# An antibody Fv against a putative modified peptide from Duganella

A phenylalanine in a helix near the C terminus marks the binding site on this target, a putative modified peptide from an unclassified Duganella. The sequence shown may be just one domain of it.

Target: MNLPSHSSDAVNVLLDKLANDDDFRAKLLAQPAETLAGIGINAGAGDIPDLRTLPSKEVVQANRVAMQEKLGSPVAMALFLLAGTV

Starting Fv: VH: QVQLQQSGPGLVKPSQTLSLTCGISGDSITDIFSYWNWLRQSPSRGLEWLGRTSLLNDGGNDYAVSMKSRITINPDTSRNQFSLQLNSVTPEDTAVYYCARQEHSDSEPTQSAFDVWGRGTLVTVSS VL: QSVLTQPPSASGTPGQRVTISCSGSSSNIGRYYVNWYQQVPGKPPKLLIYYNNNRASGVSDRFSGSKSGTSASLAISGLQSEDEADYYCEAWDSSLRDYVFGGGTKLTVL

Modelled complex:
Amino acid sequence: MNLPSHSSDAVNVLLDKLANDDDFRAKLLAQPAETLAGIGINAGAGDIPDLRTLPSKEVVQANRVAMQEKLGSPVAMALFLLAGTV
Amino acid sequence: QVQLQQSGPGLVKPSQTLSLTCGISGDSITDIFSYWNWLRQSPSRGLEWLGRTSLLNDGGNDYAVSMKSRITINPDTSRNQFSLQLNSVTPEDTAVYYCARQEHSDSEPTQSAFDVWGRGTLVTVSS
Amino acid sequence: QSVLTQPPSASGTPGQRVTISCSGSSSNIGRYYVNWYQQVPGKPPKLLIYYNNNRASGVSDRFSGSKSGTSASLAISGLQSEDEADYYCEAWDSSLRDYVFGGGTKLTVL
Repeated sequence: MNLPSHSSDAVNVLLDKLANDDDFRAKLLAQPAETLAGIGINAGAGDIPDLRTLPSKEVVQANRVAMQEKLGSPVAMALFLLAGTV
Repeated sequence: QVQLQQSGPGLVKPSQTLSLTCGISGDSITDIFSYWNWLRQSPSRGLEWLGRTSLLNDGGNDYAVSMKSRITINPDTSRNQFSLQLNSVTPEDTAVYYCARQEHSDSEPTQSAFDVWGRGTLVTVSS
Repeated sequence: QSVLTQPPSASGTPGQRVTISCSGSSSNIGRYYVNWYQQVPGKPPKLLIYYNNNRASGVSDRFSGSKSGTSASLAISGLQSEDEADYYCEAWDSSLRDYVFGGGTKLTVL
């Protein structure tokens, strides 16, 4: 799969996969740094939460615009969405 | 301006359930970028975080490990409020209870501060 | 015993600089940001400093925060009588999976 060419493309790829792709969601929970790097998002391993959850596909679909407007970078978006139940 | 308004009884008998409500004005409980928290403060234990709710995870809740077996926090989107239920109380649950907001920041996506607080509700558990 | 350790009291005279320490561990302050809260008697805590060294809206530039290793410090310069309050530090703790607070420091302005 080709890497996105800039940050807005990476955010769109992330949100599309979170809304629609069960295999990506499972990979992201299991191997977050590697999975994010595969779509051009390079989060530091130390920044990724140890305990991780994802919002449902329905929550992502319903809030996509708000997420794009509030979260300025692909790394910030990924970390926010992976921050889970503590 | 965001304000949190707490209500609920100030006296609860041992073994009963403590119930409090926090109303939100100037913000929406459906804001997926906010966490809605309960904390308490007592002279013997100081400030303690009890738990929180967020609509991001379909109303999923985070509870302090020590409270997990007794606590429930519920959002009420129709009334723009959230509640605390603490079961099987003892006199050691006597404290001032606060609700508080944490808001997500783009500069620190996994950490937050308690930026808005309710006025507090003294709950006395009489033995 | 509080997970984060603060001195129980501090004092100064008007115009002086006072510091309040907060000591933690690698599972909290050593890894996560520190927030500071001011509590005037009879009122709820109020966010004062967030993410180690940022002042909350409306907070005087006389207040500053810093962090080194597993310890944090709140400094108040130009001490004024209205600074008399309790001060609390707070951080996330990954071992406890909890927000942990200091025991509080009662600041007296002499």

All structures and binding effects below come from computation, not from experiment. Numbering is sequential along each chain. Binder residues carry VH or VL, and all others are the target's. Each round modifies the reference, the best design so far, and is compared with it.

## Contacts around Phe80 and Asp50

Round 1 combines VH L56D and T110D. VH Leu56 packs against Pro55 and Phe80, and VH Thr110 against Leu79. If both replacements were made, binding would probably be compromised. No reliable pose emerges. Carboxylates likely suit these nonpolar neighbours poorly, though neither edit is isolated.

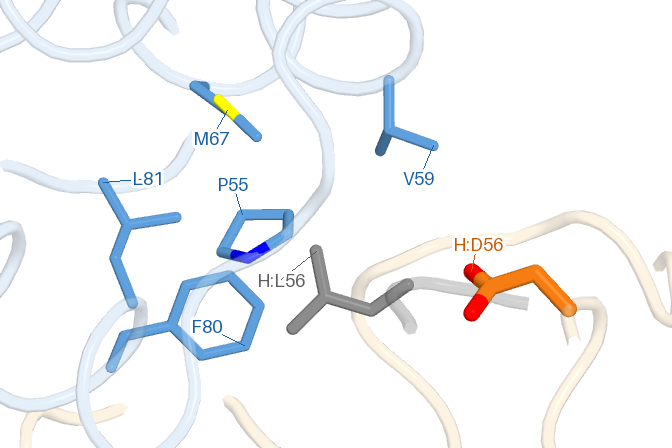
VH L56D overlaid on the earlier pose near Pro55 and Phe80, with the old side chain gray, the new one orange and target residues blue. The close-ups each come from a single predicted structure, whose polar contacts are dashed; the discussion ignores those that don't recur across predictions.

Round 2 makes VL R31K, where the arginine forms a salt bridge with Asp50. The predicted outcome is essentially unchanged affinity. The lysine holds no lasting contact, so the bridge seems dispensable.

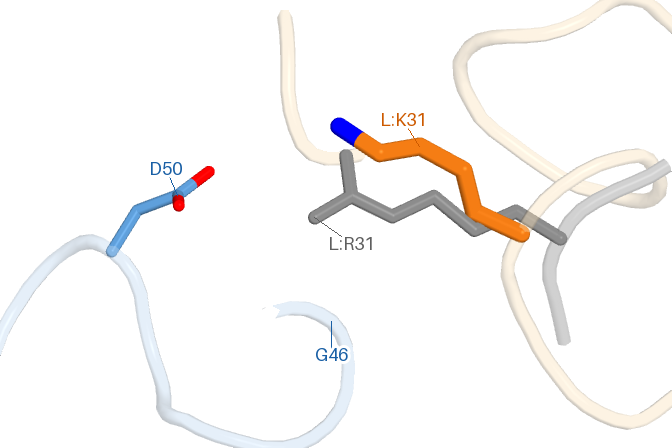
VL R31K near Gly46 and Asp50.

## CDR-H1 and the Met67 helix

Round 3 pairs VH I32K with F33L. VH Ile32 rests on Asn63 and Met67, while VH Phe33 spans Ala66, Met67, Lys70, Leu71 and Phe80. The pair is expected to weaken the interaction, and its pose is uncertain. The added charge, the lost ring or both could be responsible.

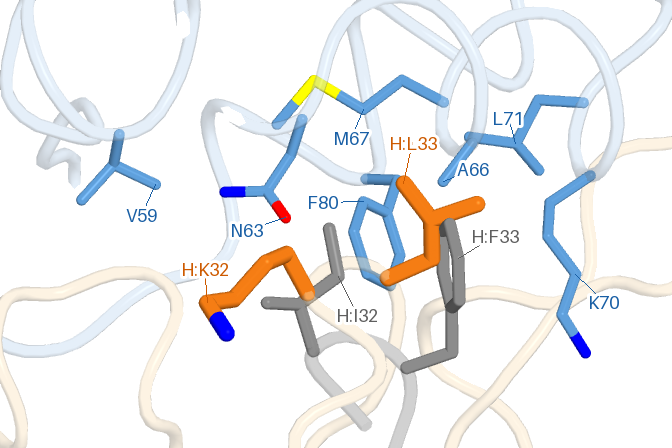
VH I32K and F33L near Asn63, Met67 and Phe80.

Round 4 tests VH I32S alone, at the same contact with Asn63 and Met67. With this replacement, binding would probably be severely compromised. No dependable pose is found. Serine is presumably too small and polar to cover the methionine.

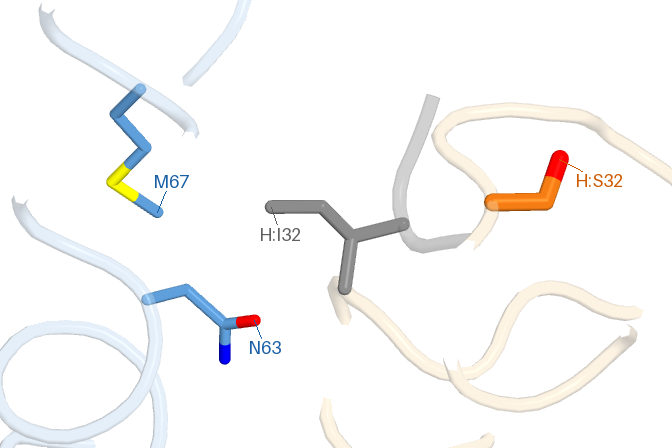
VH I32S overlaid on the earlier pose near Asn63 and Met67.

## CDR-H2 and the Pro55 loop

Round 5 applies VH L56Y to the leucine touching Pro55 and Phe80. The prediction is a loss of affinity, with no settled pose. A bulky, rigid ring may not fit the space that leucine fills.

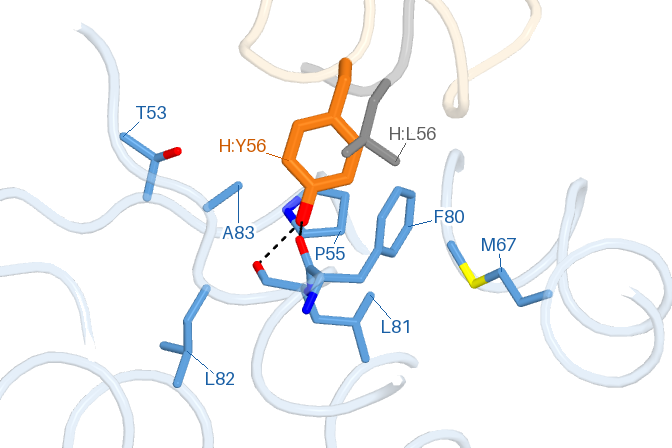
VH L56Y near Pro55, Phe80 and Leu81.

Round 6 joins VH L56E with VL R31S and R97S. The original residues respectively pack on Pro55 and Phe80, pair with Asp50, and graze Leu51 and Val86. Together the replacements are expected to weaken the interaction greatly, and the pose is unresolved. Acid in a nonpolar site is a plausible cause, but two positive charges also disappear.

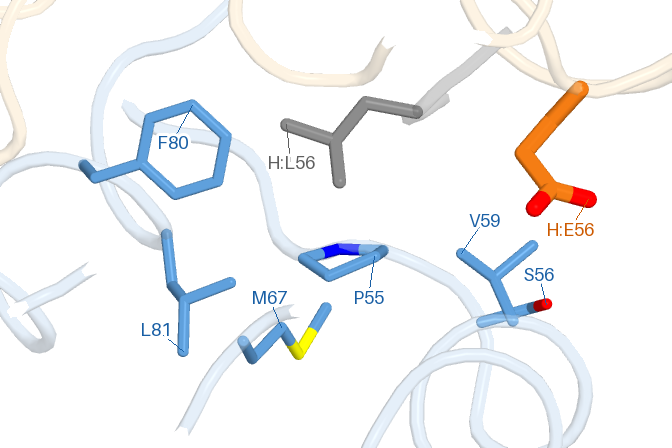
VH L56E overlaid on the earlier pose near Pro55 and Phe80.

Round 7 makes VH N57F, where the asparagine only brushes Thr53, Leu54 and Pro55. Binding would probably be about the same. The ring packs on Leu54, Pro55 and Gly84, yet brings no evident benefit. The starting design remains the reference.

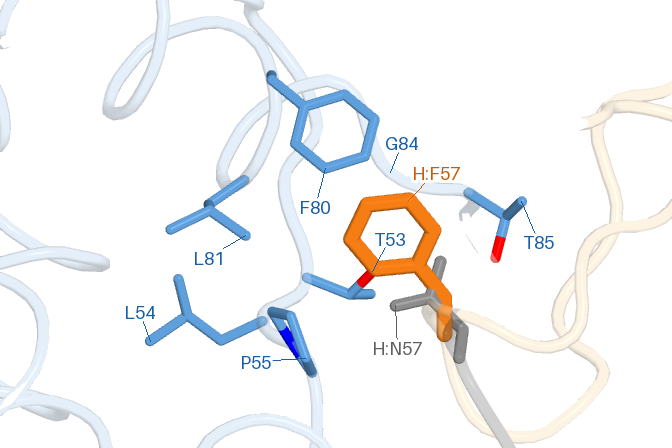
VH N57F near Leu54, Pro55 and Gly84.

## Side chains facing Phe80

Round 8 combines VH F33M and Y35F. VH Phe33 reaches from Ala66 to Phe80, whereas VH Tyr35 has no steady contact. The predicted outcome is a gain of affinity, and this design becomes the reference. The methionine retains Lys70, Leu71 and Phe80, the new phenylalanine skims Phe80, and VH Glu103 loses its salt bridge to Lys70. These sparser contacts do not explain the gain.

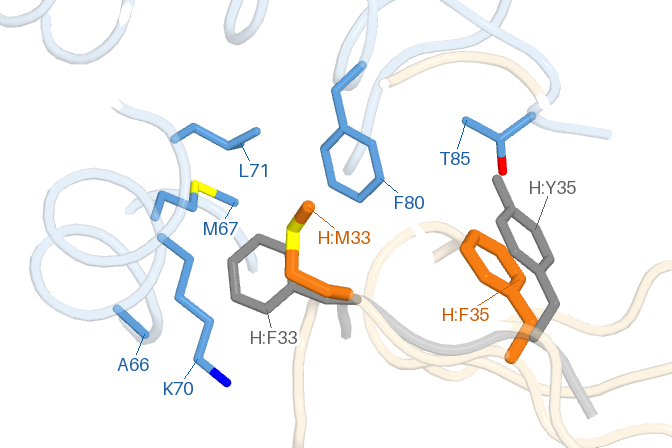
VH F33M and Y35F near Lys70, Leu71 and Phe80.

Round 9 introduces VH H104F at a histidine lying against Phe80. It is expected to strengthen the interaction and is carried forward. The phenylalanine keeps the same partner, and its less polar ring probably makes a better match.

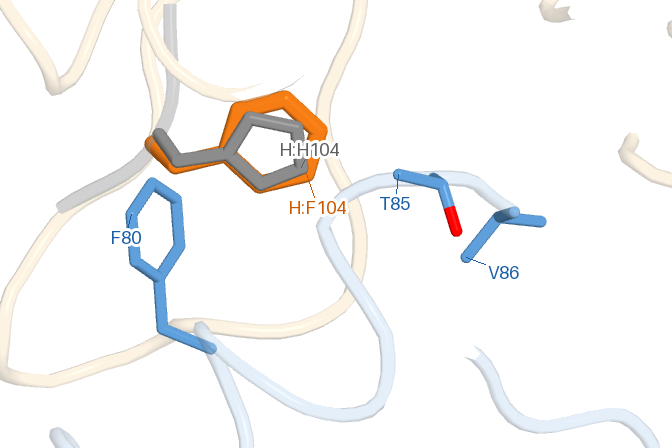
VH H104F near Phe80, Thr85 and Val86.

Round 10 makes the reversion VH F35Y, at a ring that now packs on Phe80. Binding would probably be little affected. Tyrosine also packs on Phe80, so the hydroxyl seems unimportant here. The reference keeps VH Phe35.

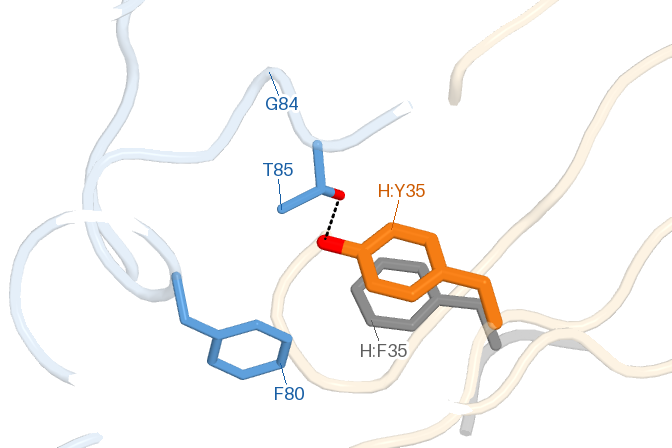
VH F35Y near Phe80, Gly84 and Thr85.

## The three VH loops across the site

Round 11 tests VH N57H, where the asparagine now just grazes Gly84. The prediction is a large loss of affinity. The histidine hydrogen-bonds to Thr53 and packs on it, Leu54, Pro55, Gly84 and Thr85, while the salt bridge from VH Glu103 to Lys70 returns. The added contacts leave the loss unexplained.

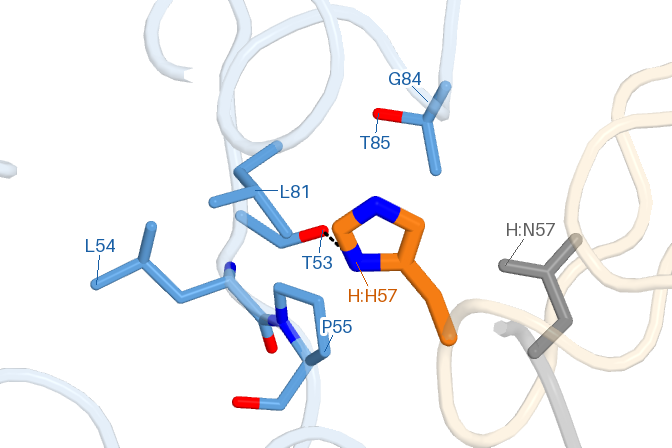
VH N57H near Thr53, Pro55 and Gly84.

Round 12 pairs VH N57H, at that light Gly84 contact, with VH M33F, at the methionine touching Lys70, Leu71 and Phe80. The pair is expected to weaken the interaction. VH Phe33 regains Ala66 and Met67, and VH His57 bonds to Thr53 and the Leu54 backbone. The wider coverage of the helix may be why the loss is smaller than in round 11.

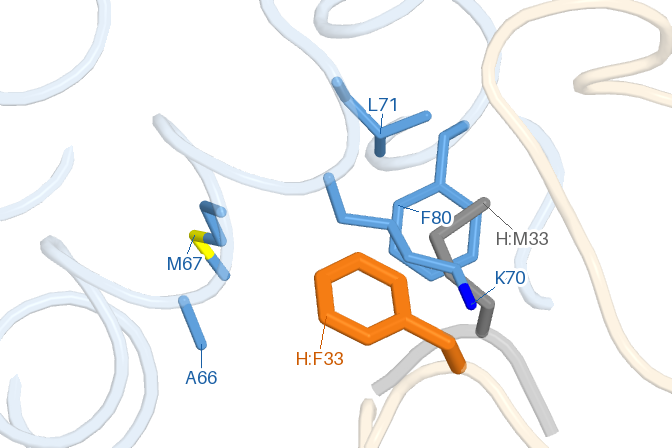
VH M33F near Ala66, Met67 and Phe80.

Round 13 applies VH M33F and N57H to the same reference and adds VH P109S, where proline packs on Ala76, Leu79 and Phe80. With all three, binding would probably be improved, and this design becomes the reference. The pose shifts and the serine barely reaches Ala76. VH His57 now bonds to the Leu81 backbone, VH Phe104 gains a backbone hydrogen bond to Lys70, and VH Arg52 packs on Thr85. VH Asp106 loses its bonds to the Gly72 and Ser73 backbone.

Only VH P109S separates this design from round 12, so it is decisive in this background. Removing the rigid proline may let CDR-H3 settle differently.

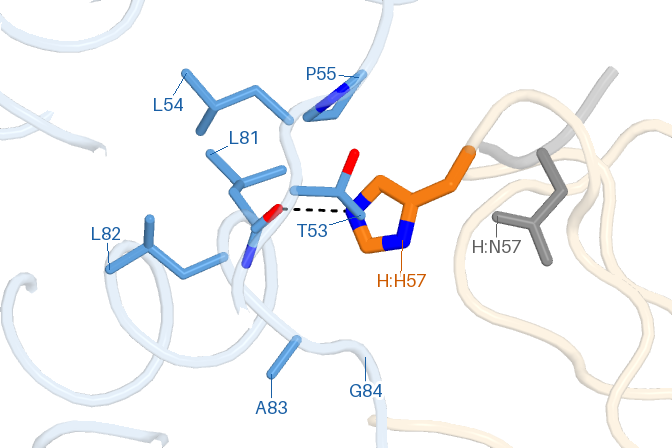
VH N57H near Thr53, Pro55 and Leu81.

Round 14 combines VH F35Y, H57N and Q111F. VH Phe35 touches Phe80, Gly84 and Thr85, VH His57 links the Pro55 loop to Leu81 and Ala83, and VH Gln111 lies on Val86. The predicted outcome is a large loss of affinity. In a shifted pose, the tyrosine grazes Ala83 and Gly84, the asparagine bonds only to Thr53, and the phenylalanine meets Phe80. Disruption of the round 13 arrangement is a likely cause, though no single edit can be blamed.

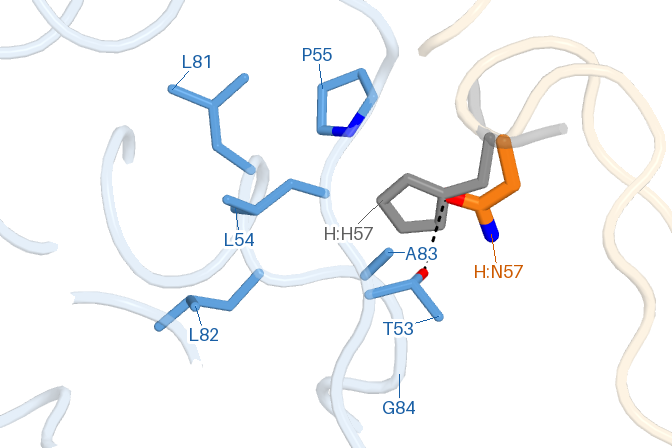
VH H57N near Thr53, Pro55 and Leu81.

## Packing and backbone bonds around Lys70, Phe80 and Thr85

Round 15 pairs VH F33L with R52Y. VH Phe33 covers Ala66, Met67, Lys70 and Phe80, and VH Arg52 packs on Thr85 and bonds to its backbone. The pair is expected to weaken the interaction. Leucine misses Met67, tyrosine hardly reaches Thr85, and VH Phe104 loses its bond to Lys70. Any of these could contribute.

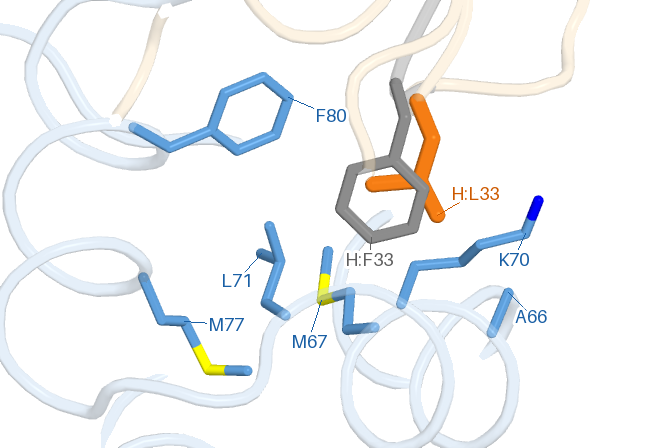
VH F33L near Ala66, Lys70 and Phe80.

Round 16 makes VH I32L and F33G, at the neighbours that together cover Asn63, Ala66, Met67, Lys70 and Phe80. Binding would probably be badly compromised, and no trustworthy pose remains. Glycine likely leaves a cavity, although the leucine's share is unknown.

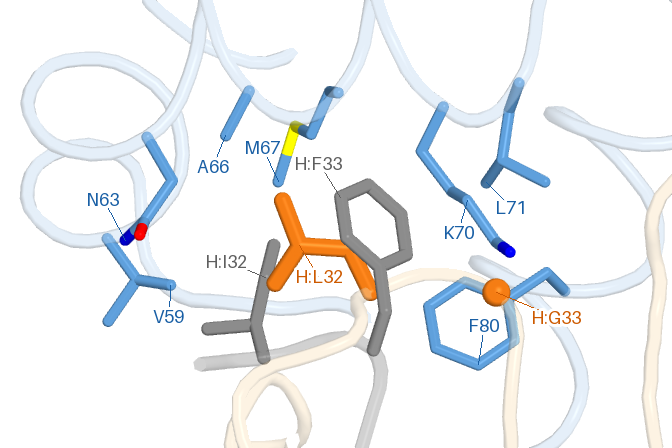
VH I32L and F33G near Asn63, Met67 and Phe80.

Round 17 applies VH F33Y and R52K to the ring spanning Ala66 to Phe80 and the arginine holding Thr85. The prediction is no appreciable change in affinity, so the reference stands. Tyrosine bonds to the Ala66 backbone and packs on Ala66, Lys70, Met77 and Phe80, while lysine keeps the Thr85 backbone bond. Both appear to preserve the chemistry that matters.

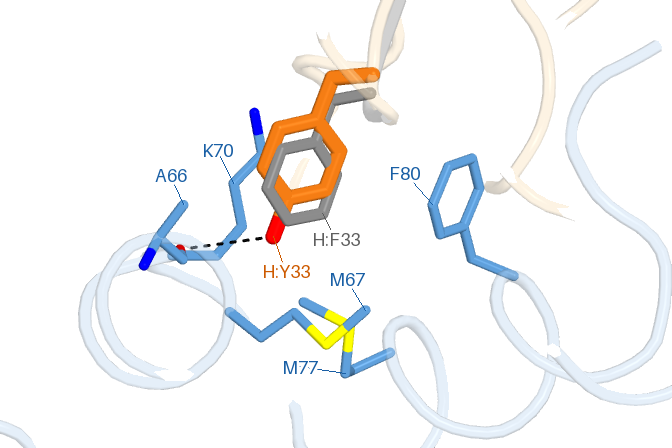
VH F33Y near Ala66, Met77 and Phe80.

Round 18 tests VH L56I at the contact with Pro55 and Phe80. It is expected to weaken the interaction sharply. Isoleucine touches the same partners, but VH Arg52 loses its packing on Thr85, and VH Thr110 on Ala76 and Phe80. Branching nearer the backbone may disturb the surrounding fit.

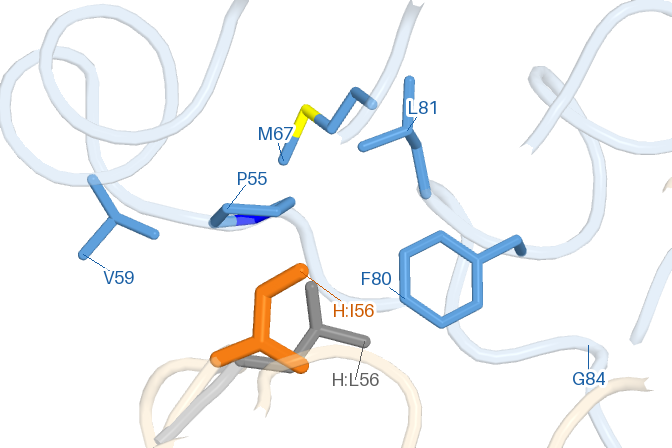
VH L56I near Pro55 and Phe80.

## The assembled interface

The best design is that of round 13, which differs from the start by VH Y35F, N57H, H104F and P109S. Its modelled interface is confident, and its predicted binding is far better than the start's.

Final Fv: VH: QVQLQQSGPGLVKPSQTLSLTCGISGDSITDIFSFWNWLRQSPSRGLEWLGRTSLLHDGGNDYAVSMKSRITINPDTSRNQFSLQLNSVTPEDTAVYYCARQEFSDSESTQSAFDVWGRGTLVTVSS VL: QSVLTQPPSASGTPGQRVTISCSGSSSNIGRYYVNWYQQVPGKPPKLLIYYNNNRASGVSDRFSGSKSGTSASLAISGLQSEDEADYYCEAWDSSLRDYVFGGGTKLTVL

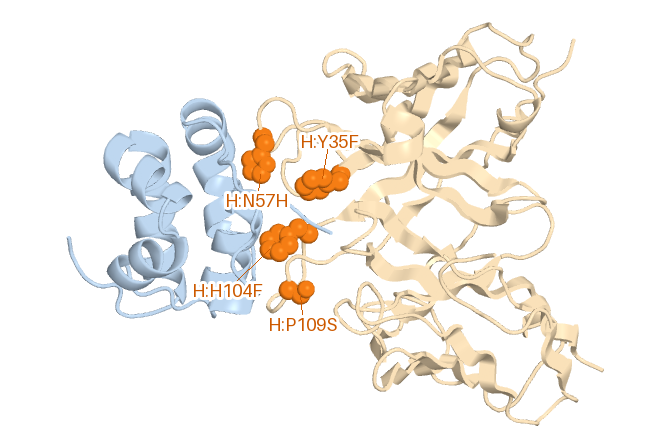
The final complex, with the target pale blue, the binder pale orange and side chains that differ from the start as orange spheres.

The predictions favor a largely nonpolar enclosure for Phe80, formed by VH Phe33, Phe35, Leu56, Phe104 and Thr110. VH Leu56 outperforms every alternative tried, even isoleucine, and VH Ile32 provides hydrophobic cover for Met67. VH position 33 suits an aromatic ring in the final pose, though methionine serves earlier. At VH position 104, phenylalanine is preferred to histidine.

The target's tail, Thr85 and Val86, appears to want hydrogen bonds, supplied by a long basic residue at VH position 52 and by VH Thr110 and Ser112. VL Tyr32, Trp92 and Tyr99, which go untested, pack around Val86. VH His57 is favored only in the design that also carries VH Ser109.

The predictions argue against acidic, bulky or β-branched residues at VH position 56, and against very small ones at VH positions 32 and 33, though some of these are tested only in combination. The salt bridges to Asp50 and Lys70 seem expendable, and extra contacts alone do not ensure tighter predicted binding.